Researcher: Let's start with the surface the binder covers. The target is the SAP domain-containing protein from Staphylococcus, and the patch lies at the C-terminal end of the sequence shown, on helices and the loop between them. The binder is a 67-residue minibinder.
Target sequence: MNLNTDDLITLHTNINRQVGKEIFPSGLRAYGEKSILKSIQKLIEDDKLVIKKDVENSLNYFTVSQLRELLKNNNLPISGTKPKLIQRVKENFGSIQNIELPSYYDATDEGIFLIRDTKYLMHFITSWDHISYKQAFYIAEHYIDNTCEDKILAIYDYKLSKKDNNNDLMAIYRALWVLLQS
Starting binder sequence: EEDPFEVLKERLEELLRKFEDGKDSIEDAKEFFKDFDEIIKDFGPDDMRKIVRLLLKIFRVLRRKQS

Co-folded model of the target and the binder:
Amino acid sequence: MNLNTDDLITLHTNINRQVGKEIFPSGLRAYGEKSILKSIQKLIEDDKLVIKKDVENSLNYFTVSQLRELLKNNNLPISGTKPKLIQRVKENFGSIQNIELPSYYDATDEGIFLIRDTKYLMHFITSWDHISYKQAFYIAEHYIDNTCEDKILAIYDYKLSKKDNNNDLMAIYRALWVLLQS
Amino acid sequence: EEDPFEVLKERLEELLRKFEDGKDSIEDAKEFFKDFDEIIKDFGPDDMRKIVRLLLKIFRVLRRKQS
Repeated sequence: MNLNTDDLITLHTNINRQVGKEIFPSGLRAYGEKSILKSIQKLIEDDKLVIKKDVENSLNYFTVSQLRELLKNNNLPISGTKPKLIQRVKENFGSIQNIELPSYYDATDEGIFLIRDTKYLMHFITSWDHISYKQAFYIAEHYIDNTCEDKILAIYDYKLSKKDNNNDLMAIYRALWVLLQS
Repeated sequence: EEDPFEVLKERLEELLRKFEDGKDSIEDAKEFFKDFDEIIKDFGPDDMRKIVRLLLKIFRVLRRKQS
């Protein structure tokens, strides 16, 4: 299944996120819940994301109040910080009945590779350099070697060879300055 | 007679050499860039392209050190 740039952004923003609380960057474009969920379905079908539910990680998605209620209902202490409450539930998991653990998204091995390979896109969703994330994807796929170590700088190098006015050159300069800050 | 482009170019080339030799830090680079906007505002496209190309070389060195 062919993933577009919005599917890739959805991958980056929803890894390790609770099922039901999916997001897309709010200032980037109109991308409603139906579109987000469609992208997630595509990522799951393409073996990039998987839904998981397990004691080790799912407890992180409970609130403090939920953890305390769970402990109280099982005659366990409710004192402490959220990490301590989580540990206490883990240590006593065998004696706690009827826990409905939250589900969350995790990357497959292929998803991890794709996240690393497309991490450059996340720079271009917040950039002021007149290079859209869709342009960045096109340039990377057509003009940049897939073994390139730093695709962000390679995309700027490509655009530099094509720009001939000061406003565009200045935008590249400012984007590089922002990159240095990070 | 001072040409702002040649002055900036020489400063950037010196900065690049220092980073290649491992003598400067990212914090030193940030201080160096504080007044760039004022210096470059009147550059023509050809001069600006040369400056940005030098910046790309510097940032490649800096990003390799960060990784």

Modeller: Structures and outcomes here are computed, not measured: each binding effect is a model's in silico judgement of the interface. The target's patch is mostly greasy, with Leu153, Leu160, Leu169, Met170, Tyr173, Leu176, Trp177 and Leu180 in its helices. Polar groups lie around it, including Asp150, Asp157 and the loop residues Lys163 and Asn166. The binder's helix 4 supplies most of the contacts. Its Val52, Leu55, Leu56 and Phe59 meet the greasy part, while Arg49 and Arg63 reach polar groups. Helices 2 and 3 add Lys30, Phe33, Phe36, Asp37 and Ile40 around Tyr173, Trp177 and Leu180.

Researcher: Val52 sits mid-helix 4, against target Leu160 and Ile172. What does the first candidate, Val52Leu, do?

Modeller: It comes out ahead in the prediction and becomes the working design. Leu52 keeps Leu160 and now meets Leu169 and Tyr173 instead of Ile172. The larger hydrophobic side chain probably suits this greasy spot, even though binder Arg49 loses a hydrogen bond to the backbone of Leu160.

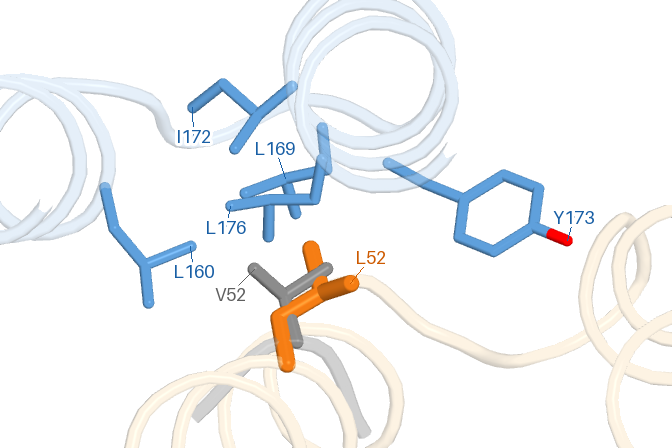
Close-up of Val52Leu, with the old side chain in gray, the new one in orange, and target residues Leu160, Leu169, Ile172, Tyr173 and Leu176 in blue. Only one of the repeated predictions is pictured each time, with dashes for its possible hydrogen bonds; the text goes by what most predictions agree on, which may be fewer bonds.

Researcher: The next candidate is Leu52Ile/Arg63Ala. It swaps one branched side chain for another at 52 and trims the arginine near the end of helix 4.

Modeller: The predicted effect is strongly negative, so the working design stays as it was. Neither new side chain is placed with confidence. Before the change, Leu52 touched Leu160, Leu169 and Tyr173, while Arg63 formed a salt bridge with target Asp150 and lay against Leu153 and Leu179. Alanine has no charge to offer Asp150, which may be part of the cost, but the pair can't be split into separate contributions.

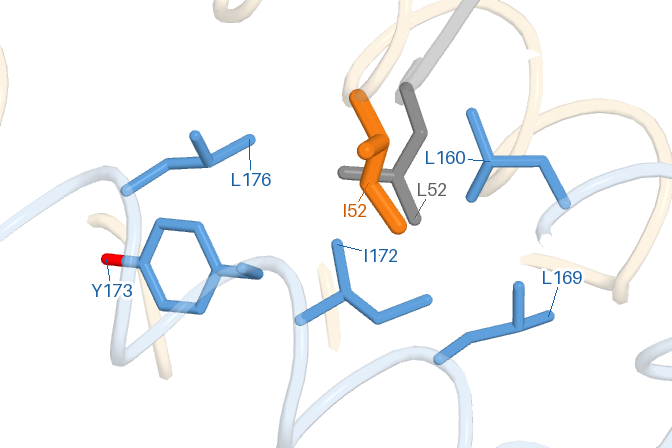
Close-up of Leu52Ile, with target residues Leu160, Leu169, Ile172, Tyr173 and Leu176.

Researcher: Then take position 63 alone. What if its charge gives way to a large aromatic ring, Arg63Trp?

Modeller: That candidate falls behind in the prediction, and the working design is kept. Trp63 leaves Asp150, Leu153 and Leu179 for target His123 and Ile152. Binder Arg60 picks up a salt bridge with Asp150, and Arg49 regains its bond to the Leu160 backbone, but Lys30 loses Leu180 and Pro45 loses Asn166. A likely reason is that tryptophan can't replace arginine's positive charge beside an aspartate.

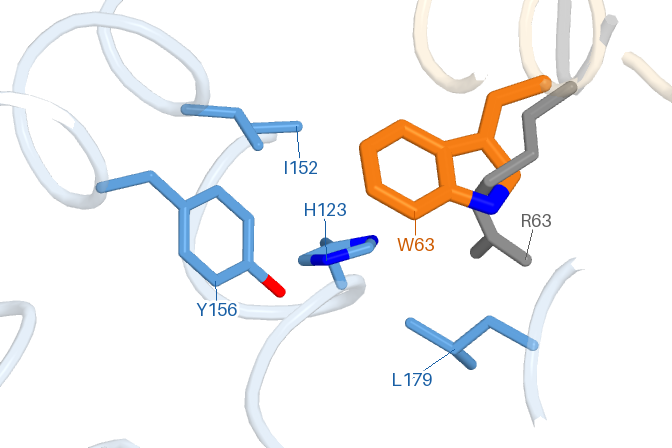
Close-up of Arg63Trp, with the old binder laid onto the new pose and target residues His123, Ile152, Tyr156 and Leu179.

Researcher: One turn before that is Phe59, surrounded by target Leu153, Leu176, Leu179 and Leu180. How does Phe59Met fare?

Modeller: The predicted effect is positive, and Met59 is carried forward. It gives up Leu176 but holds the other three leucines. Nearby, binder Leu55 now reaches Leu176, Leu56 reaches Leu153, and the Arg49 side chain again bonds to the backbone of Leu160. Methionine is still hydrophobic, so it suits a pocket of leucines, and the gains around it may account for the improvement.

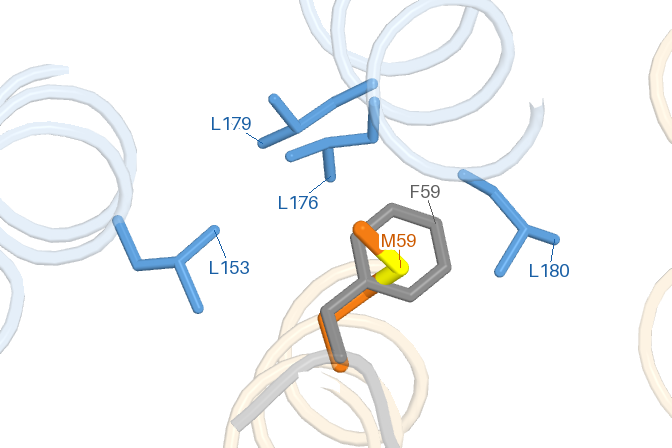
Close-up of Phe59Met, with target residues Leu153, Leu176, Leu179 and Leu180.

Researcher: Back to position 52, this time with a polar side chain: Leu52Gln.

Modeller: It lands far behind in the prediction, and Leu52 remains. The leucine's contacts with Leu160, Leu169 and Tyr173 give way to a glutamine the model can't place confidently. The probable reason is polarity: an amide gains little among greasy neighbours. Unlike the earlier pair, this mutation stands alone, so the loss belongs to position 52.

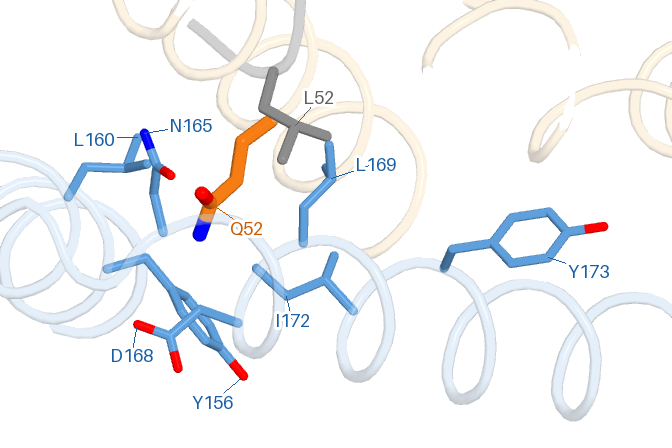
Close-up of Leu52Gln, with target residues Tyr156, Leu160, Asn165, Asp168, Leu169, Ile172 and Tyr173.

Researcher: Its neighbour Arg53 also lies against Leu160. What happens if the side chain is removed altogether, with Arg53Gly?

Modeller: The prediction hardly moves, and the working design keeps Arg53. Gly53 makes only marginal contact with Leu160, and Arg49 loses its bond to that residue's backbone. The model seems to ask little of the side chain at 53.

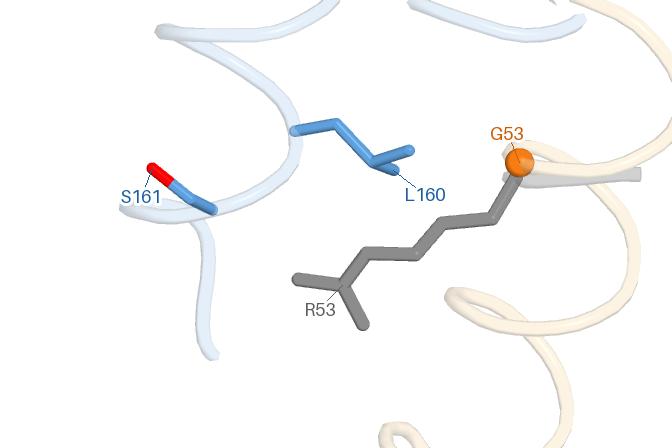
Close-up of Arg53Gly, with target residues Leu160 and Ser161.

Researcher: Now the other side of the interface. Lys30, on helix 2, touches Leu180 and Gln181, and Ile40, on helix 3, touches Met170 and Tyr173. The candidate is Lys30Arg/Ile40Leu.

Modeller: This one comes out ahead, and both mutations enter the working design. Arg30 keeps its contacts and adds side-chain hydrogen bonds to the backbone of Leu180 and Gln181. Leu40 touches the same two residues as isoleucine did. The new bonds at 30 are the visible gain, but the two changes were not tested apart.

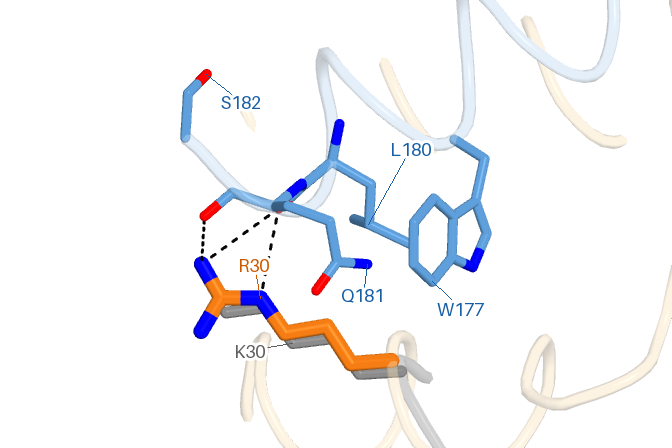
Close-up of Lys30Arg, with target residues Trp177, Leu180, Gln181 and Ser182.

Researcher: Position 63 could keep its charge in a different shape. What about Arg63Lys?

Modeller: The predicted effect is negative, so Arg63 stays. Lys63 preserves the salt bridge with Asp150 and the contact with Leu153, but loses Leu179. Charge alone may not be enough here, as lysine offers a smaller head group than arginine.

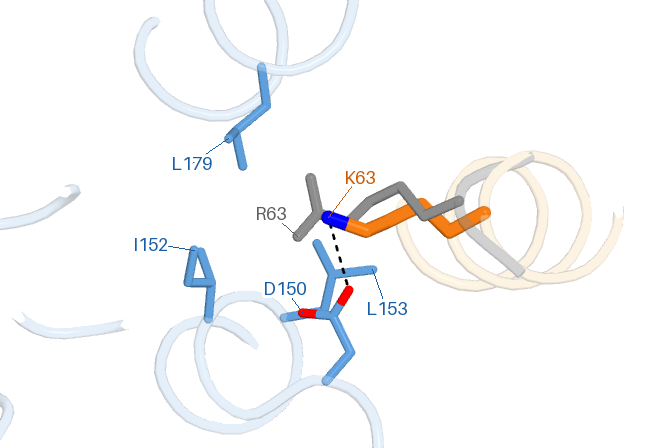
Close-up of Arg63Lys, with target residues Asp150, Ile152, Leu153 and Leu179.

Researcher: At the start of helix 4, Met48 meets target Asn166 and Leu169. Does Met48Leu change anything?

Modeller: No real change is predicted, and Met48 remains. Leu48 keeps both contacts and adds Met170, while binder Phe33 loses a backbone hydrogen bond to Tyr173. One hydrophobic side chain replaces another, so a near-neutral result is unsurprising.

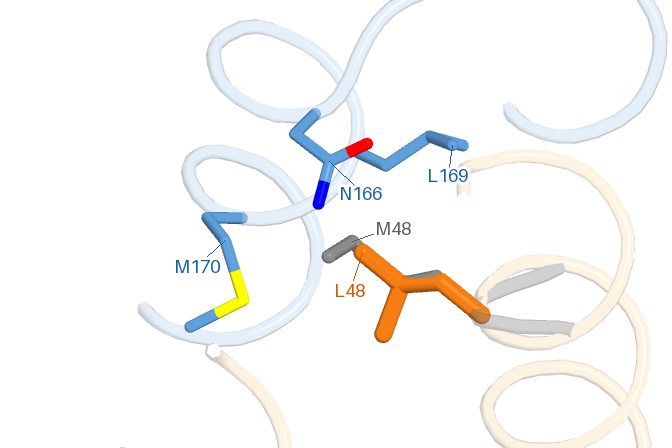
Close-up of Met48Leu, with target residues Asn166, Leu169 and Met170.

Researcher: The next candidate combines three mutations: Asp28Glu/Met48Gln/Leu56Ile. Asp28 has no lasting contact with the target, while Leu56 touches Leu153, Tyr156, Asp157 and Leu176.

Modeller: The predicted effect is positive, and all three are carried forward. Glu28 still has no lasting contact. Gln48 keeps Leu169 but drops Asn166, and Ile56 keeps all but Leu153. Elsewhere, Arg49 trades its bond to the Leu160 backbone for one to Asn165 and touches Lys163, Lys41 reaches Met170, and Phe43 loses a backbone bond to Asn166. This mix of gains and losses doesn't explain the result, and no single mutation can take the credit.

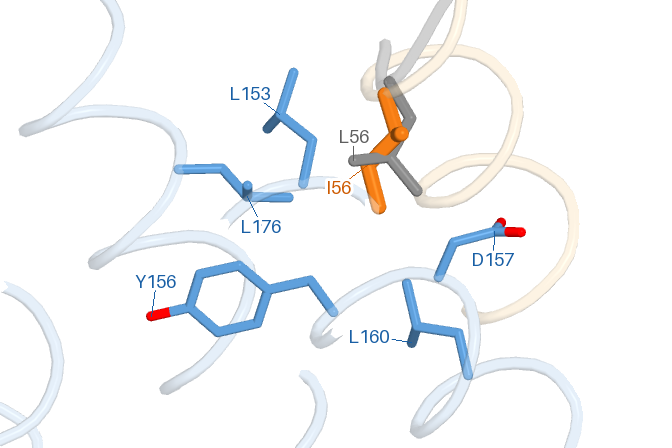
Close-up of Leu56Ile, with target residues Leu153, Tyr156, Asp157, Leu160 and Leu176.

Researcher: Lys34 sits in a loop at the edge, near Trp177, and Lys41 on helix 3 touches Met170. What of Lys34Phe/Lys41Pro?

Modeller: The prediction is essentially level, and the working design is unchanged. Phe34 makes no more of Trp177 than lysine did, and Pro41 still touches Met170. With the contacts this similar, a flat result is reasonable.

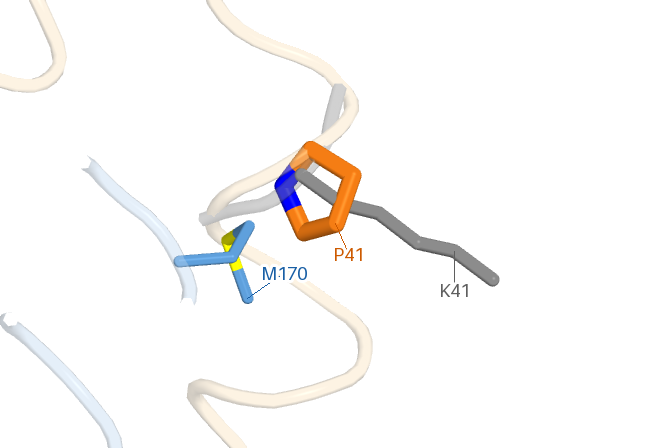
Close-up of Lys41Pro, with target residue Met170.

Researcher: Another triple: Lys34Met/Gln48Arg/Arg60His. Arg60 is on helix 4, against Leu153.

Modeller: It comes out behind in the prediction, and none of the three is kept. Each new side chain holds the contact of the old one: Met34 only grazes Trp177, Arg48 meets Leu169 and His60 meets Leu153. The losses are elsewhere, as binder Ala29 and Phe33 part from Leu180 and Lys41 from Met170. Those may contribute, but the contacts don't say which mutation is responsible.

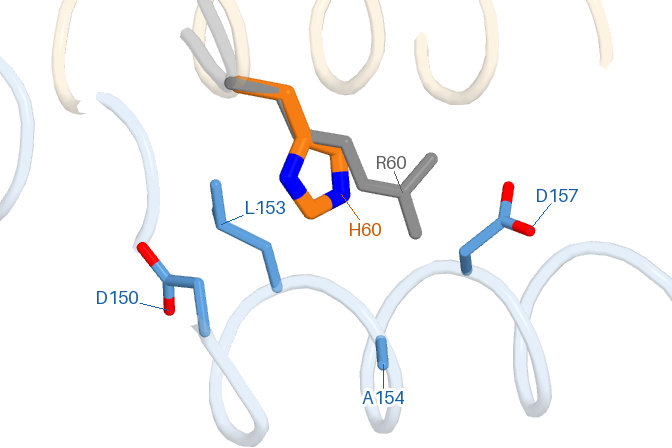
Close-up of Arg60His, with target residues Asp150, Leu153, Ala154 and Asp157.

Researcher: What about Ala29Leu/Lys34Phe/Asp37Gly? Ala29 touches Leu180, and Asp37 lies against Tyr173.

Modeller: Nothing much shifts in the prediction, so the working design stands. Leu29 keeps Leu180, Phe34 now rests against Trp177, and Gly37 makes a backbone hydrogen bond to Tyr173. Against that, Arg30 loses its bonds to the backbone of Leu180 and Gln181. Gains and losses may simply offset each other.

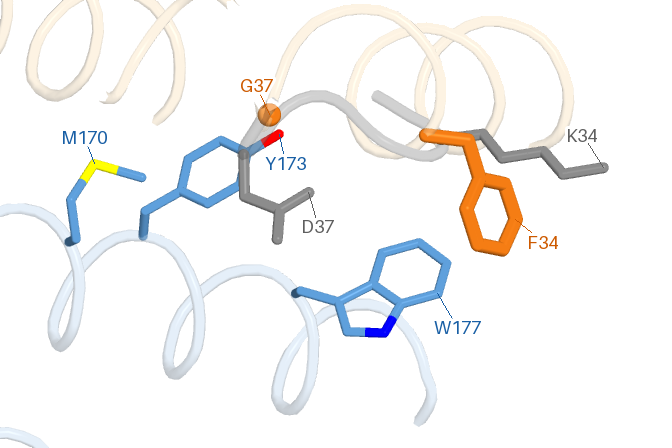
Close-up of Asp37Gly and Lys34Phe, with target residues Met170, Tyr173 and Trp177.

Researcher: Position 56 again, with a longer side chain, and a change near target Glu149: Ile56Met/Arg64Tyr.

Modeller: The prediction drops sharply, and Ile56 and Arg64 both stay. Oddly, Met56 touches more of the target than isoleucine, adding Leu153 and Leu160. Tyr64 has no lasting contact, where Arg64 had only a faint one. Gln48 loses Leu169, Arg53 loses Ser161 and Met59 loses Leu176. These contacts don't account for so large a fall, and the two mutations remain entangled.

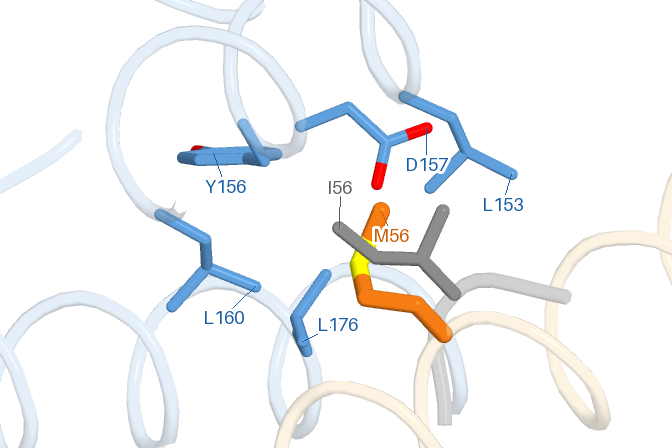
Close-up of Ile56Met, with target residues Leu153, Tyr156, Asp157, Leu160 and Leu176.

Researcher: Leu40 faces Met170 and Tyr173. Would an aromatic ring do there, as Leu40Trp?

Modeller: The predicted effect is negative, and Leu40 is retained. Trp40 keeps both contacts and adds Leu169, yet its neighbours lose ground: Leu52 parts from Leu169, Leu55 from Tyr173, and Arg30 from the Leu180 backbone. Tryptophan is probably too bulky for this spot.

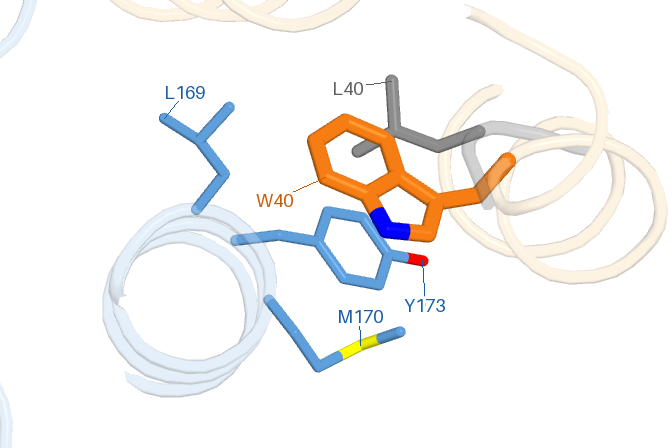
Close-up of Leu40Trp, with target residues Leu169, Met170 and Tyr173.

Researcher: Consider shrinking two phenylalanines, Phe19Val/Phe33Val. Phe19 has no lasting contact with the target, but Phe33 touches Trp177 and Leu180.

Modeller: The candidate is neither ahead nor behind to any meaningful degree, and the phenylalanines stay. Val33 keeps both contacts and the backbone bond to Tyr173, while Leu55 loses Tyr173. A smaller hydrophobic side chain seems to serve at 33.

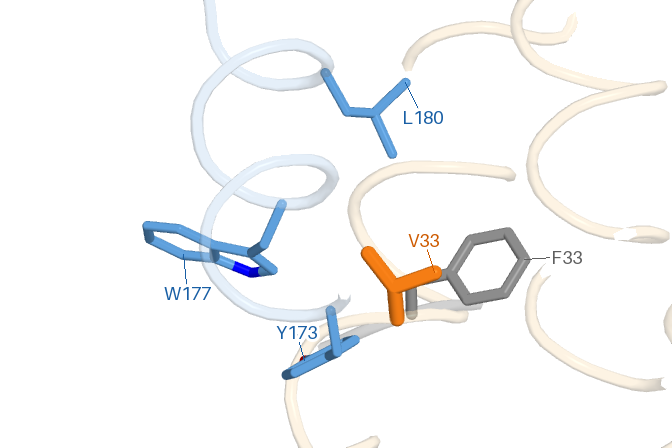
Close-up of Phe33Val, with target residues Tyr173, Trp177 and Leu180.

Researcher: Arg63Lys deserves another look, since the working design around it has changed.

Modeller: This time the prediction is about even, and Arg63 is kept. Both side chains form the salt bridge with Asp150 and touch Leu153. Arg63 no longer reaches Leu179 in this background, so lysine has no such contact to lose, which may be why the earlier penalty is absent.

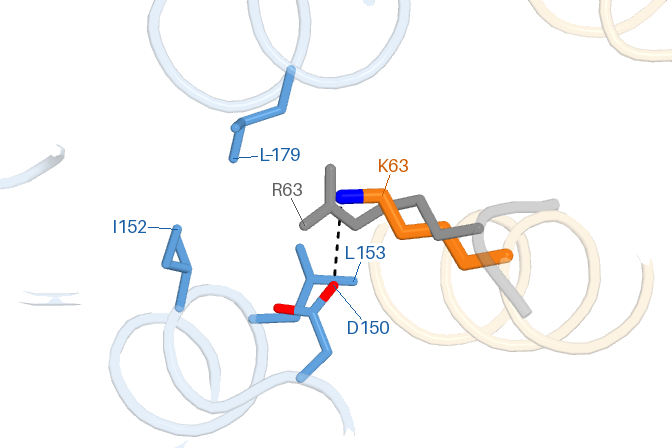
Close-up of Arg63Lys in the later working design, with target residues Asp150, Ile152, Leu153 and Leu179.

Researcher: Which design stands as the overall best, then?

Modeller: The one carrying Asp28Glu, Lys30Arg, Ile40Leu, Met48Gln, Val52Leu, Leu56Ile and Phe59Met. It is predicted to be far better than the starting design, and its modelled interface is a confident one. Whether it binds in reality is unknown.
Final binder sequence: EEDPFEVLKERLEELLRKFEDGKDSIEEAREFFKDFDEILKDFGPDDQRKILRLLIKIMRVLRRKQS

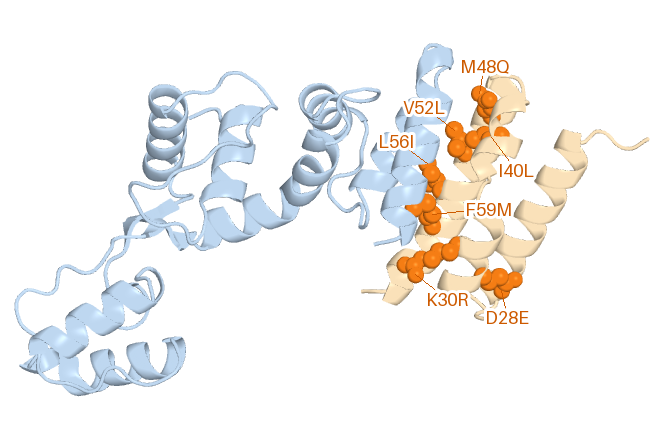
The whole final complex, with the target in pale blue, the binder in pale orange, and side chains that differ from the start as orange spheres.

Researcher: What does this target want from a binder?

Modeller: The predictions favor a hydrophobic face on helix 4. Position 52 is the clearest case: leucine beats valine against Leu160, Leu169 and Tyr173, and glutamine is heavily penalized. Methionine is favored over phenylalanine at 59, among the leucines. Isoleucine at 56 belongs to a favorable triple, and methionine there to a very unfavorable pair, so that preference is only suggestive.

Beside Asp150, position 63 calls for a positive charge. Arginine is the safer choice, lysine matches it only in the later background, and tryptophan falls behind. On helix 2, arginine at 30 can bond to the backbone of Leu180 and Gln181, though its benefit was never separated from that of Leu40. Position 40 favors a mid-sized hydrophobic side chain over tryptophan.

Other places look forgiving. Glycine at 53 and leucine at 48 change little, as does valine at 33 when paired with the change at 19. So the predictions favor protecting the greasy centre and the charge facing Asp150, and avoiding polar groups at 52 and oversized rings at 40 and 63. A longer contact list is no guarantee: Trp40 and Met56 both touch more of the target, in candidates that come out behind.